User: How can a small helical protein grip a surface where greasy side chains lie among charged ones? The target is the putative (5-formylfuran-3-yl)methyl phosphate synthase of Methylorubrum extorquens.

Target: MSDIVSISSARPRLLVSVRGPDEALTALRAGADLIDAKDPERGALGALPPETVRAIVAGVGGRAVTSAVAGDGTGREIAAAIATIAATGVDFIKIAVGGADDAALAEAAAQAPGRVIGVLFAEDDVAEDGPARLAAAGFVGAMIDTRGKSGTTLTSLMAAPQLAAFVAGCRTHGLMSGLAGSLGLGDIPVLARLDPDYLGFRGGLCRASDRRQALDGARVAQAVEAMRAGPRADAA

Starting minibinder: SDEDVQFLIELINELMDEAQDLVERAEKLIRSGNPEEAEYLAEEATRLIDLIRFLIQMADGLAEKGDPELAEKLQEYIDRATEILTELQDALSKLKEILEKQ

Predicted complex (target, then binder):
Amino acid sequence: MSDIVSISSARPRLLVSVRGPDEALTALRAGADLIDAKDPERGALGALPPETVRAIVAGVGGRAVTSAVAGDGTGREIAAAIATIAATGVDFIKIAVGGADDAALAEAAAQAPGRVIGVLFAEDDVAEDGPARLAAAGFVGAMIDTRGKSGTTLTSLMAAPQLAAFVAGCRTHGLMSGLAGSLGLGDIPVLARLDPDYLGFRGGLCRASDRRQALDGARVAQAVEAMRAGPRADAA
Amino acid sequence: SDEDVQFLIELINELMDEAQDLVERAEKLIRSGNPEEAEYLAEEATRLIDLIRFLIQMADGLAEKGDPELAEKLQEYIDRATEILTELQDALSKLKEILEKQ
């Protein structure tokens, strides 16, 4: 019996948000599984310029899965943003989806079929049927994030049953599931128990735990080690 | 399963040890009144309170779905975690009093 295939398919993957190609290489070399292009200076879901996203994709060179933020909302502006980010070559495109009706969700997902991830914010009421609605609209995944207030974390905003139901809902509907929101290293063993497909980080892996400071490769490596020590790191 | 329960128990024990250490450090700090250290400990206490509460919720859920022997074992650890959670909340309250005086 080979543990290699089970290990790669059963543990949460590490997503690291980066602001440019230098940080992308730092995260990649430290062992991050997903490299996410996001501007920490432009709110909770800030898009980087397309040329910067292209530089990240080129620097990663297919060695890791890539994603990029296209922005917030729905309508013509988000549709154009999705198309612009899709043209950079990233594997997945993230948009905020709170408040959108089913038709708007379907229109957004259609801009990059099979590549759009819906971001739900913990501060908004996360609807129990959110995963079902996103899957029906054609999204490939869903994640929960926070708006990034200092001292406000995912676990302070959502109870364990709520997060477990979200992850289970994603699994039931065939969506990739992600959990993020001011996470630190101590959150990894706790949130990994919910069996999401990935956990997303930036601030906790930066100098001084400040998302606007430089990404710290040693902290990324610590997160990688923490992911490997979870339930899938069993007695082998 | 049994593996899930055992892993959860180990994690609870680890966080209770961290909590006990933090409470002891807070008691020493409260006597000295250093506001810079009080802010750091208050942030640590807040995060640890959230994590322990979260783990108690997970343990409760697992106990409801498990057999009676597993539920009784988990309840023992839930009770201990709840006690240390109360101590952490008390320490945090006192740390915040120091910060308010500054």

Advisor: It has to cover nonpolar surface while finding partners for any polar groups it buries. All structures and effects here are predicted, with no binding measurements behind them.

At the start, Phe54 on the binder's second helix nestles among target residues including Leu163, Val190, Leu191 and Leu194. The binder's Asp4 and Arg47 form salt bridges with target Arg193 and Asp187, respectively.

User: What is the net effect on binding of F54I with M58W?

Advisor: A predicted net loss, so the start remains the current lead. Both swaps are on helix 2, where Phe54 fills that hydrophobic patch and Met58 rests against target Arg193. The candidate has no reliable placement, and neither swap can be blamed alone.

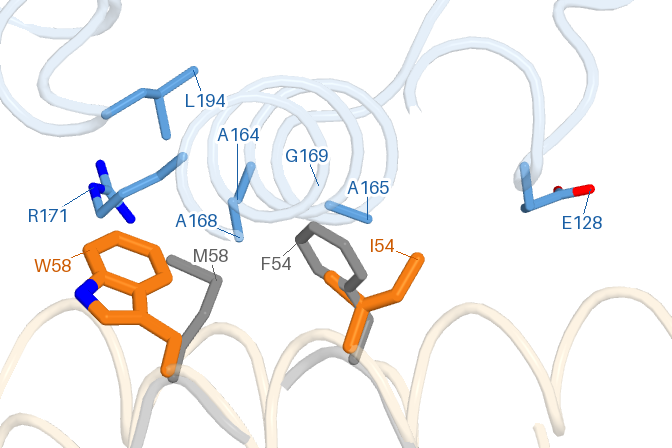
F54I and M58W near target Ala164, Ala168 and Leu194, with the old binder overlaid on the new pose, old side chains gray, new ones orange and target residues blue. In every panel, a dashed line is a polar contact in that particular model; the text goes by what most predictions agree on, which may be fewer bonds.

User: Would you expect F7H with L55W to destabilise the complex?

Advisor: No, its predicted stability stays about the same, and the lead is unchanged. On helix 1, His7 keeps the phenylalanine's contact with target Pro231 but loses Arg193. On helix 2, Leu55 touches target Val190, whereas Trp55 has no steady partner. A new hydrogen bond from binder Asp50 to target Thr153 may help compensate.

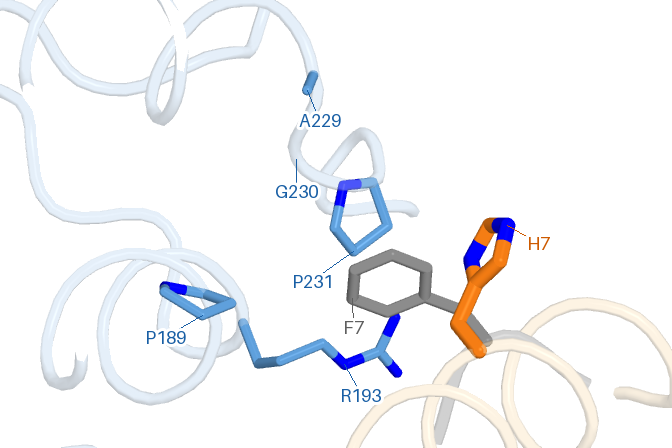
F7H beside target Arg193 and Pro231.

User: Is the candidate with F7Y and M58Y a stronger or weaker binder than the current lead?

Advisor: Stronger in the prediction, and it becomes the lead. Tyr7 retains target Arg193 and Pro231 and adds Gly230. Tyr58 lies against target Arg193, as methionine does, but also hydrogen-bonds to its backbone and reaches Leu194. Tyrosine's pairing of a ring with a hydroxyl plausibly outweighs the loss of binder Asp4's salt bridge, though the two swaps' shares cannot be separated.

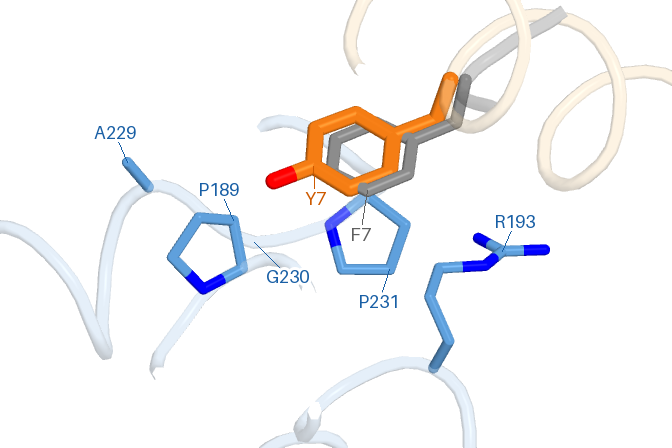
F7Y beside target Arg193, Gly230 and Pro231.

User: How does L55F compare with the current lead?

Advisor: It is predicted to underperform badly and is dropped. Leu55 meets target Val190, but with phenylalanine the binder finds no dependable pose. Bulk alone is a poor explanation, since the earlier candidate with tryptophan here holds level. The contacts leave the cause open.

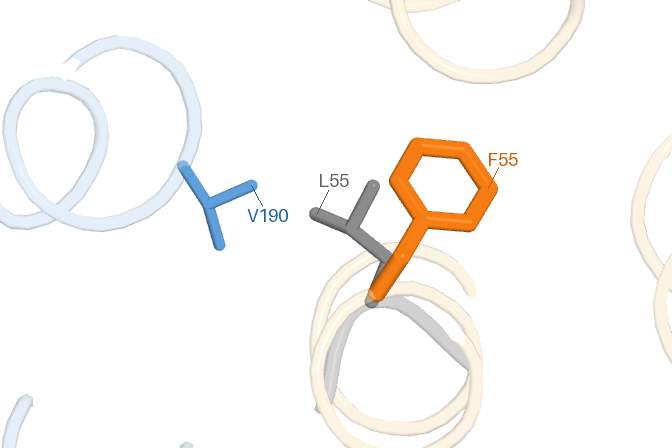
L55F beside target Val190.

User: What do S1L and Q57M together do to binding?

Advisor: They bring a large computed loss, and neither is kept. Ser1, at the binder's tip, has no lasting target contact, while Gln57 on helix 2 touches target Ala159 and hydrogen-bonds to the Ala160 backbone. Methionine's side chain cannot donate that bond, which may matter, but the new pose is uncertain and both swaps arrive together.

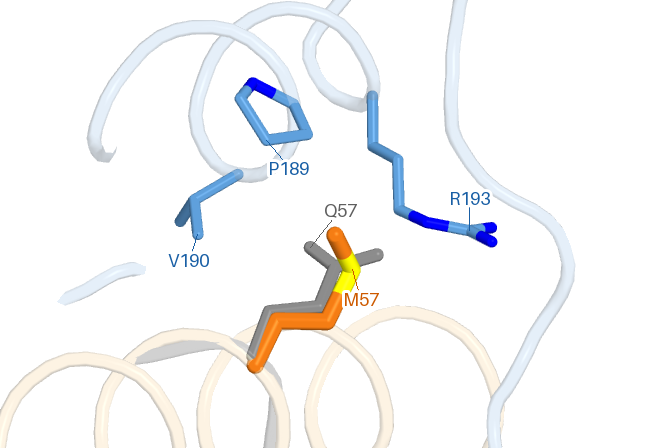
Q57M near target Pro189, Val190 and Arg193, with the old binder overlaid on the new pose.

User: Would F54S with Q57D destabilise the complex?

Advisor: Yes, severely, according to the prediction, so the lead stands. Serine offers little to replace Phe54's hydrophobic packing, and aspartate lacks Gln57's reach and amide donor. That is chemical inference, since no trustworthy pose emerges.

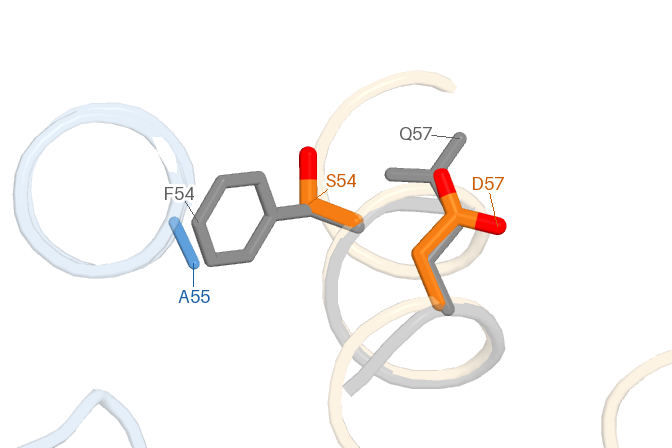
F54S and Q57D with target Ala55, the old binder overlaid on the new pose.

User: Does F54I with Q57K make a stronger or weaker binder?

Advisor: A far stronger one, as modelled, and it takes over as lead. The binder now sits differently. Ile54 leaves the patch around target Val190 for Phe92 and Met176, both on strands, where a branched hydrocarbon suits the nonpolar surface. Position 57 trades target Ala159 and Ala160 for Gly174.

F54I also appears in a losing candidate, alongside M58W, so the benefit seems to depend on its neighbours. Neither swap earns sole credit.

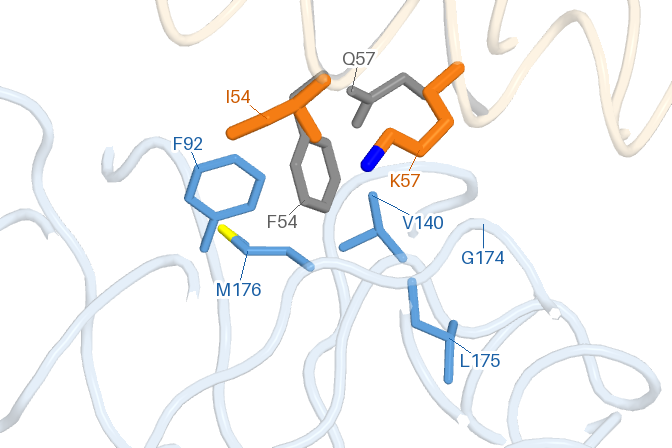
F54I and Q57K near target Phe92, Gly174 and Met176, with the old binder overlaid on the new pose.

User: How does G61Y fare against that lead?

Advisor: It probably matches it and is not adopted. Gly61 on helix 2 has no steady target partner, while tyrosine reaches Ala135, His173 and Gly174. However, the pose shifts, and binder Tyr58 loses its contact with target Pro113 and its hydrogen bond to the Gly114 backbone. Gains and losses may cancel.

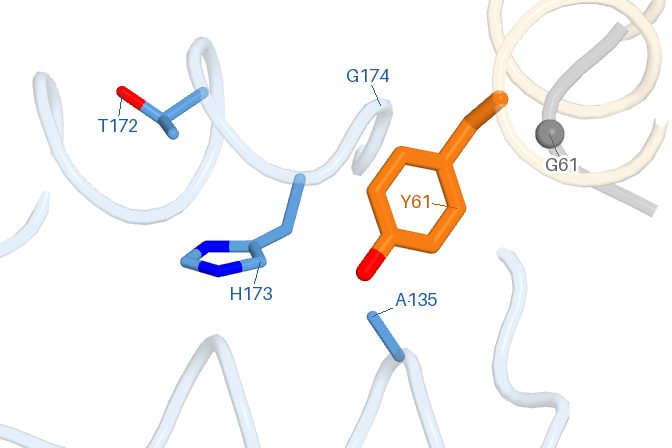
G61Y beside target Ala135, His173 and Gly174.

User: What is the net effect of D90I?

Advisor: A large loss in predicted binding, so Asp90 stays. This helix 3 residue only grazes target Ile4, yet the isoleucine candidate cannot be placed with confidence. So faint a contact does not explain the result.

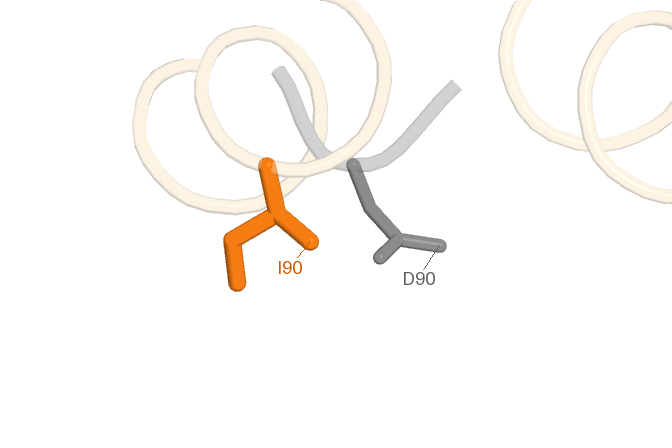
D90I, with no target residue near enough to draw.

User: Would you expect Q89M to destabilise the complex?

Advisor: No, computed stability is about level, and the swap is left out. Glutamine and methionine at this helix 3 position both lean on target Ile4. The binder's Arg53 and Leu85 also come to touch Ile4, without evident benefit.

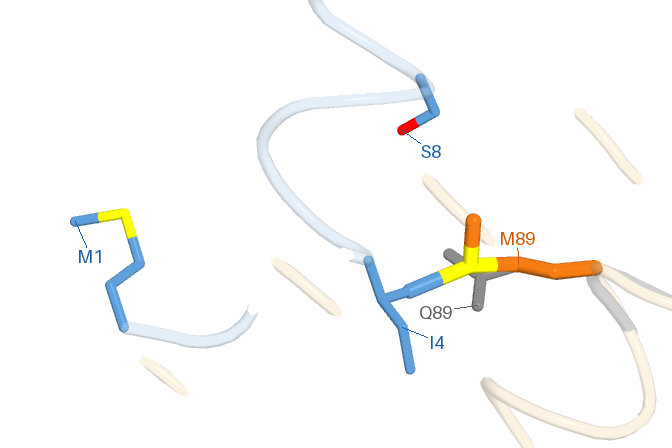
Q89M near target Met1, Ile4 and Ser8.

User: Is G61R stronger or weaker than the current lead?

Advisor: Slightly stronger by prediction, and it is carried forward. Where glycine offers no side chain, arginine lies against target Ala135 and Gly174 and hydrogen-bonds to the backbones of Ala135 and Phe139, although binder Lys57 loses Gly174. Tyrosine reaches this area with no gain, so the advantage may come from donating to backbone carbonyls while leaving binder Tyr58 undisturbed.

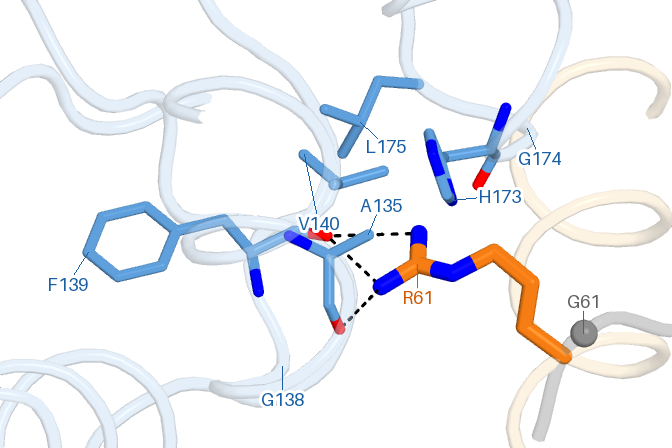
G61R beside target Ala135, Phe139 and Gly174.

User: How do Y7M and Q89F affect this binder?

Advisor: The candidate is expected to match the lead, which stays. Tyr7 touches target Ala112, Pro113 and Arg115 and hydrogen-bonds to the last, while methionine keeps only Pro113. Gln89 has no steady partner in this lead, whereas Phe89 reaches target Ile4 and Ser6. That may offset the losses, which include binder Arg61's hydrogen bond to target Ala135.

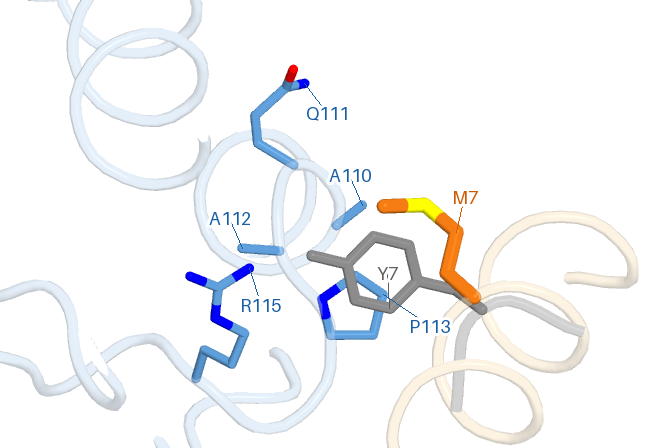
Y7M beside target Ala112, Pro113 and Arg115.

User: What does Y40W do to binding overall?

Advisor: No net effect is predicted, so Tyr40 remains. Either ring at this helix 2 position rests against target Arg63, suggesting that tyrosine already supplies enough surface. New contacts from binder Glu39 to target Ser6 bring no apparent advantage.

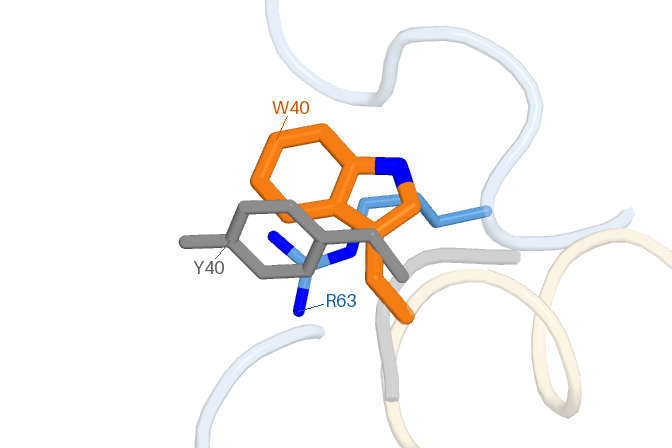
Y40W beside target Arg63.

User: Would D50E with L55S destabilise the complex?

Advisor: No, modelled stability is much the same, and the lead holds. On helix 2, Asp50 forms a salt bridge with target Arg13. The longer glutamate keeps it, adds another to Arg11, touches Val65 and hydrogen-bonds to Tyr198. Meanwhile, Ser55 gives up leucine's contact with target Gly114. The swaps may offset each other, or each may matter little.

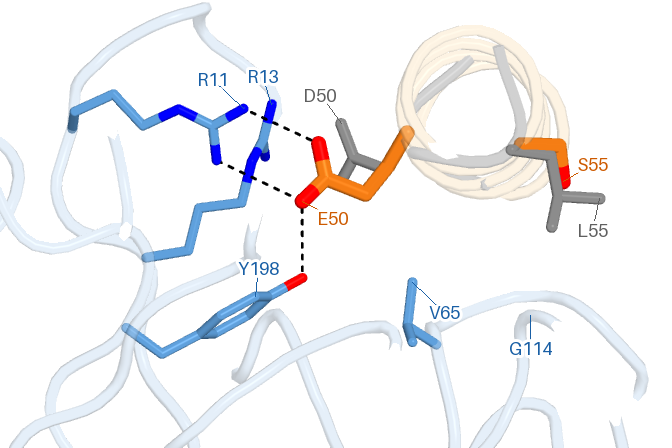
D50E and L55S near target Arg11, Arg13, Gly114 and Tyr198.

User: Which design ranks highest overall?

Advisor: The one carrying F7Y, F54I, Q57K, M58Y and G61R. It ranks far above the start and has a confidently predicted interface.

Its sequence: SDEDVQYLIELINELMDEAQDLVERAEKLIRSGNPEEAEYLAEEATRLIDLIRILIKYADRLAEKGDPELAEKLQEYIDRATEILTELQDALSKLKEILEKQ

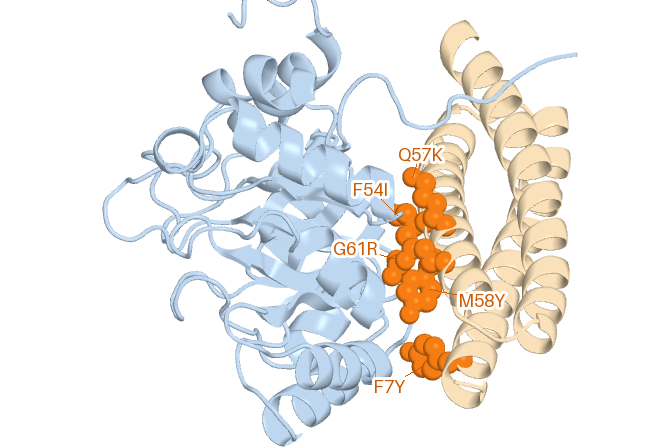
The whole final complex, with the target pale blue, the binder pale orange and side chains that differ from the start as orange spheres.

User: What does this target want from a binder?

Advisor: The predictions favor a nonpolar centre, with binder Leu51 and Ile54 covering target Val65, Phe92 and Met176. Around it, they favor side chains that both pack and hydrogen-bond to the target's loops: Tyr7 to Arg115, Tyr58 to the Gly114 and Gly138 backbones, and Arg61 to those of Ala135 and Phe139. Complementary charges complete the interface, with binder Glu43, Arg47 and Asp50 meeting target Arg63, Asp91 and Arg13, respectively.

They favor keeping the binder's Ile54 and Lys57 together, since this pose appears with that pair, and avoiding isoleucine at position 90. L55F, F54I with M58W, S1L with Q57M, and F54S with Q57D are disfavored too, though only from the earlier pose. Extra hydrophobic bulk at binder positions 40, 61 or 89 shows no predicted gain, so weigh each new contact against those it displaces.